# Side-chain swaps in a minibinder against a Planctomycetia phosphoesterase

The target is a phosphoesterase from Planctomycetia.

Target sequence: MSQIIRIGVVSDTHGHVPNTEQAVKQLREHEVSHVIHCGDIGTGAVVPLFAEWPTHFVFGNVDREKSHLQSTIEGNGQTSWGEFGELQIGDCRIAFTHGHDSVLLERLSTSGAFDIVCSGHTHVAKLEVQNDIQLLNPGALYRADPHSYAIIELPSQEIKHYQLITES

Starting binder sequence: QSPRSRRMIRQEAELFRAYLREFRSVLRKYIALKKSNKGGKDAAALADMRSHLFDLKLDMANDLKMMRRYAQ

Co-folded model of the target and the binder:
């Protein structure tokens, strides 16, 4: 039995079904067991695309119809967290938020309560270490160049970015 | 305001400028495509550009809101 857990981290889908479908295919190939979506979901059309995994959503600043998105997420047996969420997998504590509330993002990043803090919003893939905390932005699945996502591997806590491969 | 608040305001201002540059770029492409869109063949692309412009306005408004919060 493999003891390695892979968590897919995506953000900023902005309702773009084709790119989200490609990301789902690639996450499946990586054998992820969980997905975190860092917000700016856009429309409910992208939500069912993640149905094969326990998927955790937060809301971004463009997610205006939150009640509808929440109903869609919960109707698919998935989890919506609102402004920020957290998971503990083994000894690893992971926080996630969209990042448009930069006061909240800074508080999560400096609290000392988390090993990894995920955000989106800027559409810029980034991995940074601050006071032994890994600060991850997976990049965006739409309206970026390139589009990207990330994989967190546990228990090592290794994080890698991947460019979204879109075949035409 | 504190040195930390001034740094955070500067960071938000940099984001605002990046969003404004993108807004201007998308707007120019939108105007050009709309002028050449004889017969309406580019309706879906034009609608997507309008959605993108609207979302960029929300991003810029958010940056201004955050700068105000850091100033208090």
């Amino acid at each position: 039995m493999s003891q390695i857990i892979r968590i897919g981290v995506v953000s900023d889908t902005h309702g773009h079904v084709p790119n989200t479908e490609q990301a789902v295919k690639q996450l499946r190939e990586h054998e992820v067991s969980h997905v975190i979506h860092c917000g700016d979901i856009g429309t409910g059309a992208v939500v069912p695309l993640f149905a094969e995994w326990p998927t955790h959503f937060v809301f971004g600043n463009v997610d205006r119809e939150k009640s509808h998105l929440q109903s869609t997420i919960e109707g698919n047996g998935q989890t919506s967290w609102g402004e920020f969420g957290e998971l503990q997998i083994g000894d690893c504590r992971i926080a996630f938020t969209h990042g448009h509330d930069s006061v909240l993002l800074e508080r999560l990043s400096t609290s000392g309560a988390f090993d990894i803090v995920c955000s989106g919003h800027t559409h810029v893939a980034k991995l940074e270490v601050q006071n032994d905390i890994q600060l991850l932005n997976p990049g965006a699945l739409y309206r970026a160049d390139p589009h990207s996502y990330a994989i967190i591997e546990l228990p090592s806590q290794e994080i890698k970015h991947y460019q979204l491969i879109t075949e035409s | 305001q504190s040195p930390r608040s001034r740094r955070m305001i500067r960071q938000e201002a940099e984001l605002f400028r990046a969003y404004l540059r993108e807004f201007r770029s998308v707007l120019r492409k939108y105007i050009a495509l709309k002028k050449s869109n004889k017969g309406g063949k580019d309706a879906a692309a034009l609608a997507d550009m309008r959605s993108h412009l609207f979302d960029l306005k929300l991003d810029m408004a958010n940056d201004l809101k955050m700068m105000r919060r850091y100033a208090q």

All structures and outcomes here are computed predictions, not measurements, and real binding may differ.

## 1. D59N+Y70R

On binder helix 2, D59 hydrogen-bonds to target N61 near the like-charged D40, while Y70 hydrogen-bonds to target S102 and the V103 backbone and rests against V103. The predicted verdict on this mutant is strongly detrimental. It has no reliable placement on the target. Losing the aromatic ring may outweigh any relief of charge repulsion, but neither swap is isolated.

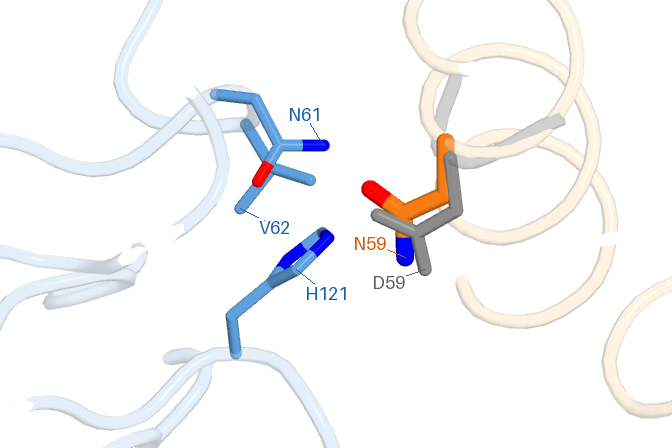
D59N overlaid on the parent's pose near target N61, V62 and H121, with the old side chain gray, the new one orange and target residues blue. Each close-up shows one of several predicted models, with close polar atoms joined by dashes; some don't hold up in repeat predictions, and the text doesn't count them.

## 2. D55H+R69K

Both positions form salt bridges from helix 2: D55 with target R143, and R69 with target D101. They also lie against target V62 and V103, respectively. Following these swaps, the binder is predicted to bind far more weakly. Its position becomes uncertain. Histidine removes the negative charge and lysine has a shorter reach than arginine, so either bridge could be responsible.

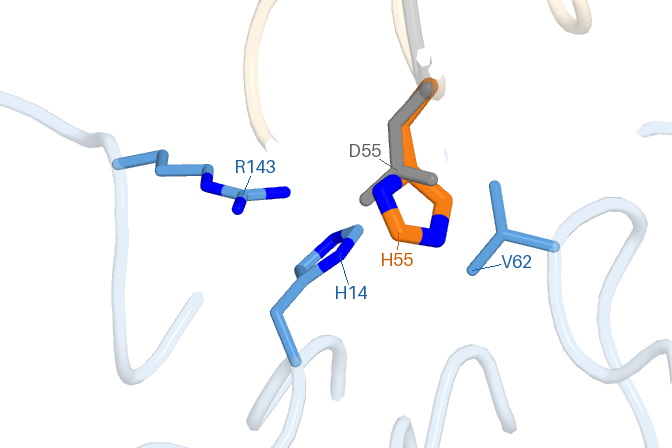
D55H overlaid on the parent's pose, with target H14, V62 and R143.

## 3. D55K

The binder is altered only at D55, the partner of target R143 and V62. Its modelled grip is thereby greatly loosened. No dependable pose emerges, probably because the salt bridge is lost, with lysine's positive charge perhaps also repelling R143.

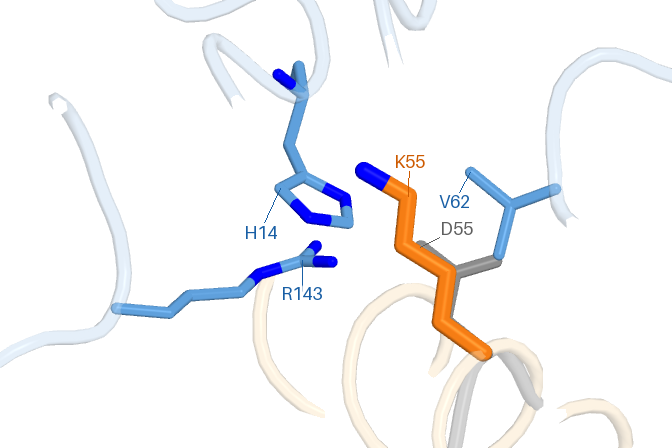
D55K overlaid on the parent's pose, with target H14, V62 and R143.

## 4. Y19H

Y19, on binder helix 1, hydrogen-bonds to both the backbone and side chain of target H121. The swap is predicted to be highly detrimental. The new contacts cannot be resolved, but histidine is probably too short to reach where the tyrosine hydroxyl does.

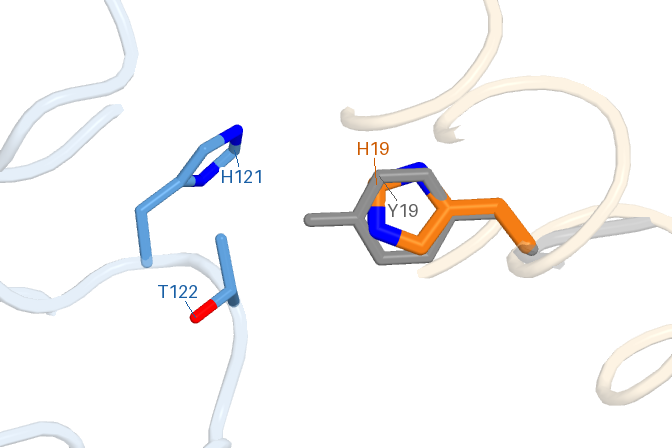
Y19H overlaid on the parent's pose, with target H121 and T122.

## 5. E12D+D55L

E12 on helix 1 hydrogen-bonds to target S102, and D55 pairs with target R143 beside V62. After both swaps, predicted binding is much weaker. The mutant finds no settled position. Leucine might suit V62 but cannot form a salt bridge, and the shorter acid at position 12 may fall short of S102.

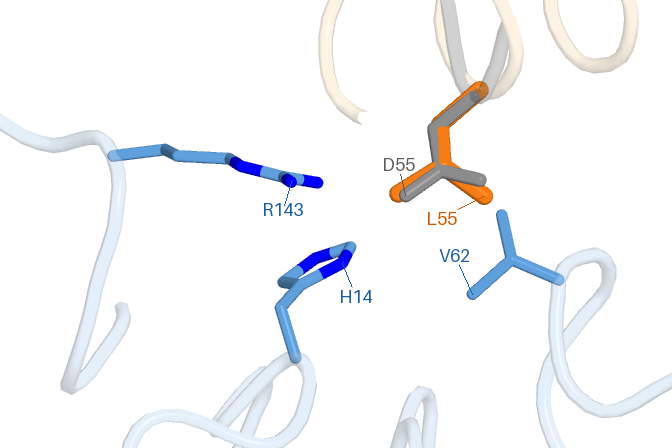
D55L overlaid on the parent's pose, with target H14, V62 and R143.

## 6. L15F+N62P

L15 on helix 1 grazes target T122. N62 on helix 2 lies against target H100 and hydrogen-bonds to its backbone. These swaps sharply loosen the predicted grip. The binding mode is unresolved. Proline removes the side-chain amide and tends to break helices, while phenylalanine may crowd T122; their effects cannot be separated.

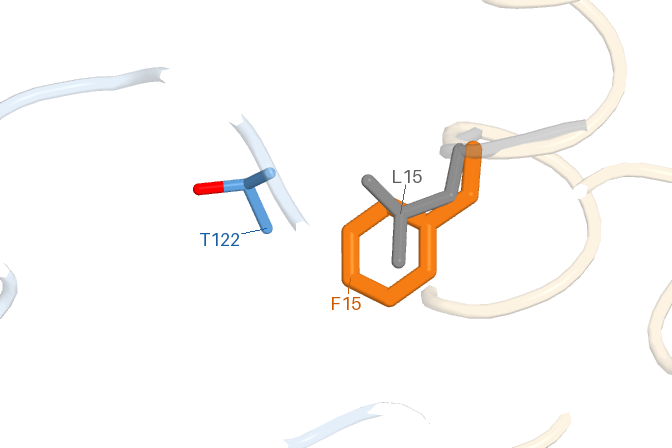
L15F overlaid on the parent's pose, with target T122.

## 7. H52E+Y70L

Binder H52 leans on target R143, and Y70 engages target S102 and V103. The computed effect of swapping both is severely detrimental. No trustworthy pose remains. Although glutamate could in principle pair with R143, both rings are gone, and leucine's side chain cannot hydrogen-bond.

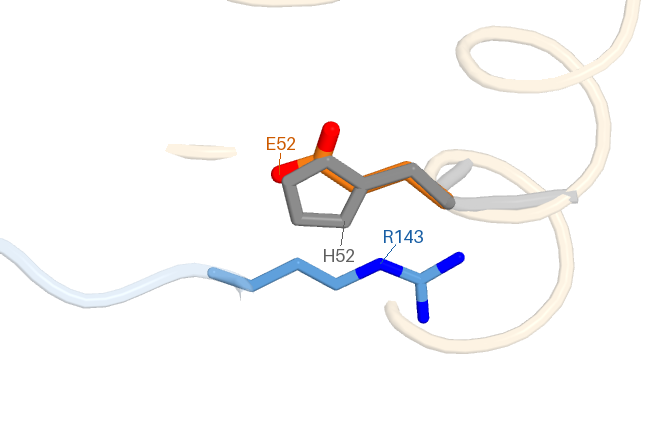
H52E overlaid on the parent's pose, with target R143.

## 8. D48I+H52Q

D48 and H52, a turn apart on helix 2, respectively hydrogen-bond to target Y142 and rest against R143. With these swaps, the binder is expected to bind far more weakly. It cannot be placed with confidence. Isoleucine's lack of a polar group, the loss of the histidine ring, or both may be the cause.

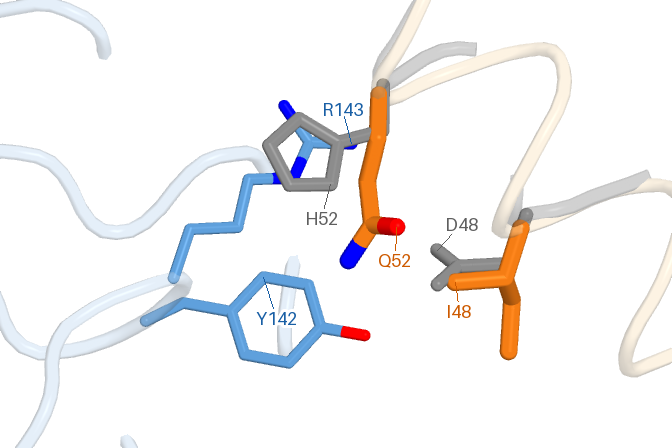
D48I+H52Q overlaid on the parent's pose, with target Y142 and R143.

## 9. F54E+N62D

On helix 2, F54 lies against target R64, and N62 hydrogen-bonds to the backbone of target H100. Altering both greatly loosens the modelled grip. The resulting pose is unreliable. Aspartate lacks asparagine's hydrogen-bond donor and adds charge near target D101, a plausible cause that this double mutant cannot confirm.

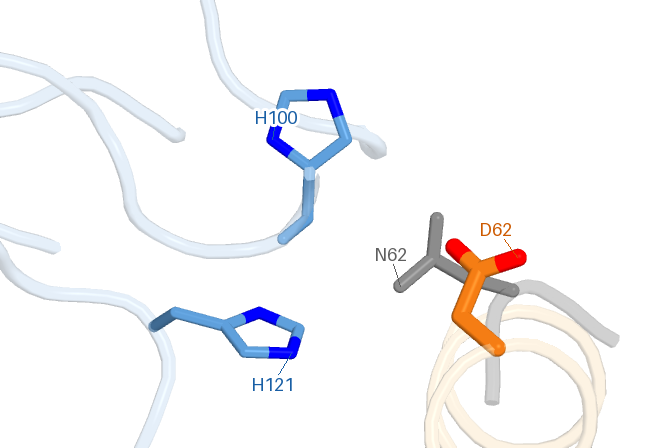
N62D with target H100 and H121.

## 10. M8R+S51A

M8 on helix 1 only brushes target E106, as S51 on helix 2 does target R143. The predicted verdict is strongly detrimental. The mutant has no well-defined placement, and such faint original contacts do not explain why.

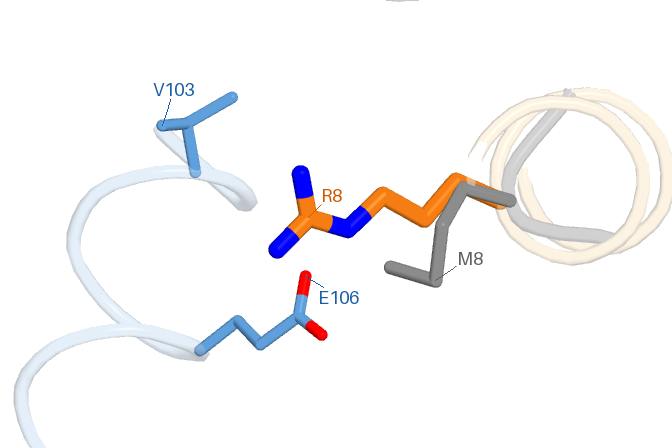
M8R overlaid on the parent's pose, with target V103 and E106.

## 11. D63S

D63, on helix 2, makes marginal contact with target H121. Following the swap, predicted binding is far weaker. No credible pose is found. The slight contact explains little, though an acidic group may be useful near H121.

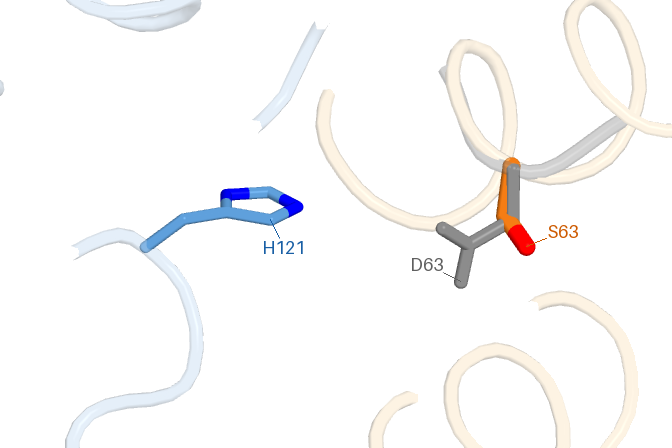
D63S overlaid on the parent's pose, with target H121.

## 12. Q11K+K34R

Q11 and K34 both sit on helix 1, and neither touches the target consistently. These swaps tighten the predicted grip, and the mutant becomes the parent sequence for the next swaps. Neither new side chain makes a lasting target contact, so the contacts do not explain the gain, and neither swap can be credited alone.

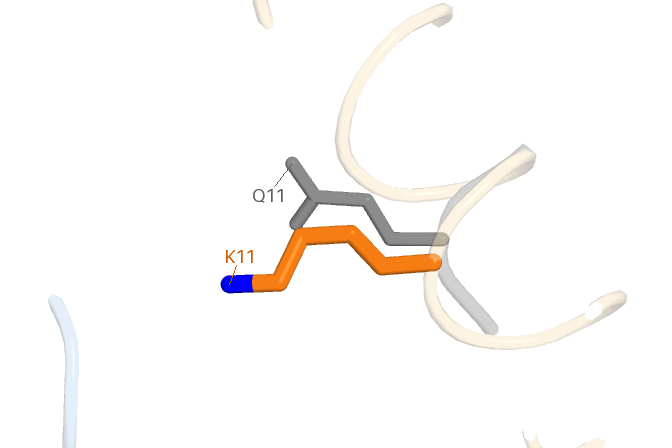
Q11K, with no target residue close enough to be drawn.

## 13. D63E

In the new parent sequence, D63 has no persistent contact with the target. The swap is predicted to be beneficial and is carried forward alongside Q11K+K34R. E63 hydrogen-bonds to target H121, and binder Y19 now also packs against that histidine, while binder D48 loses its packing against target Y142. The extra methylene probably brings the carboxylate within reach of H121, which fits the poor result with the short, neutral serine.

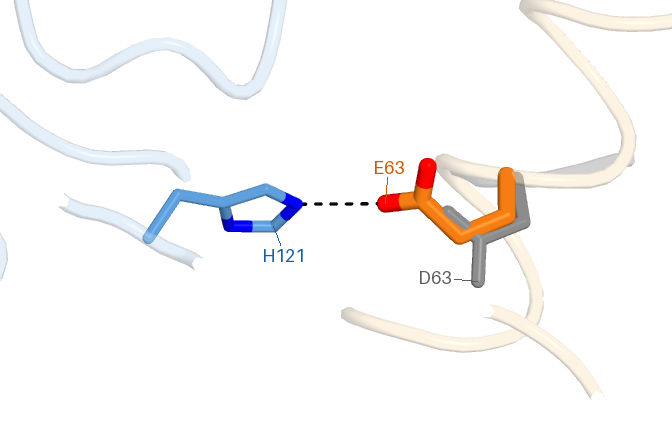
D63E with target H121.

## 14. F54T

The ring of binder F54 rests against target R64. After the swap, the binder is expected to bind about as strongly as before, and the parent sequence keeps F54. T54 makes no lasting target contact, while binder D48 regains its packing against target Y142. The ring's contact with R64 therefore seems dispensable, or its loss is offset at Y142.

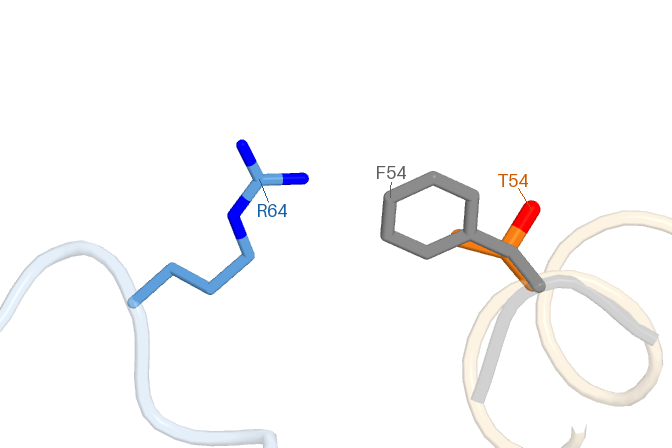
F54T with target R64.

## 15. D55Q+E63L

Binder D55 bridges to target R143 beside V62, and E63 hydrogen-bonds to target H121. Swapping both greatly loosens the computed grip. The binder no longer docks in a dependable way. Glutamine cannot keep the salt bridge and leucine cannot keep the hydrogen bond, so either loss may account for the drop.

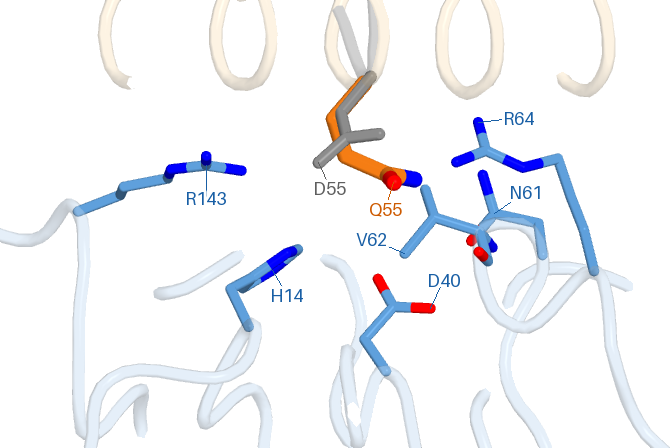
D55Q overlaid on the parent's pose, with target H14, D40, N61, V62, R64 and R143.

## 16. D55S

This mutant changes only D55, which contacts target R143 and V62. The predicted effect is highly detrimental. Its placement is uncertain. Since small, neutral serine fares poorly just as lysine does, the missing carboxylate is the likely common cause.

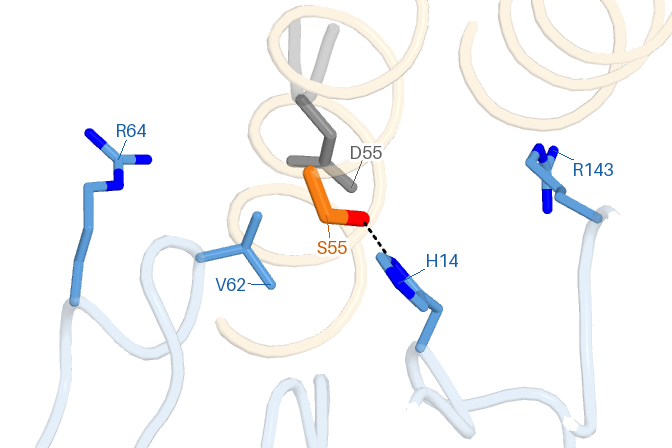
D55S with target H14, V62, R64 and R143.

## The final design and what the target favors

The best design is Q11K+K34R+D63E, which has a confidently modelled interface and is predicted to bind far better than the starting binder.

Final sequence: QSPRSRRMIRKEAELFRAYLREFRSVLRKYIALRKSNKGGKDAAALADMRSHLFDLKLDMANELKMMRRYAQ

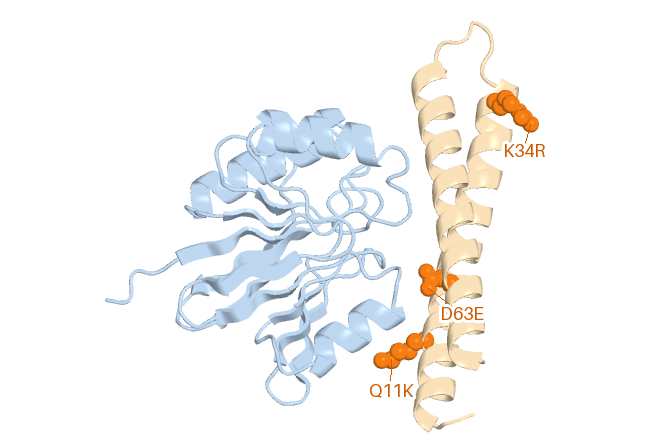
The whole final complex, with the target pale blue, the binder pale orange and side chains that differ from the start as orange spheres.

The predictions favor a binder that meets the target's largely polar loops with side chains of matching charge and reach. Single swaps give the clearest evidence: aspartate at binder position 55 to pair with target R143, and tyrosine at 19 and glutamate at 63 to hydrogen-bond with target H121. Binder position 54 tolerates threonine, while K11 and R34 are favored as a pair without steady target contact.

The other contacts are less well tested, having been changed only in pairs or not at all. Binder R4 and R69 supply positive charges for target E106 and D101. Binder E12, D48, D59 and N62 hydrogen-bond to target S102, Y142, N61 and H100, respectively, and binder Y70 offers a polar aromatic side chain to S102 and V103. Binder L15, H52, L58 and M66 pack against target T122, R143, V62 and D101.

Above all, the predictions argue against removing the negative charge at binder position 55, shortening Y19 to histidine, or replacing the acid at 63 with a small neutral residue.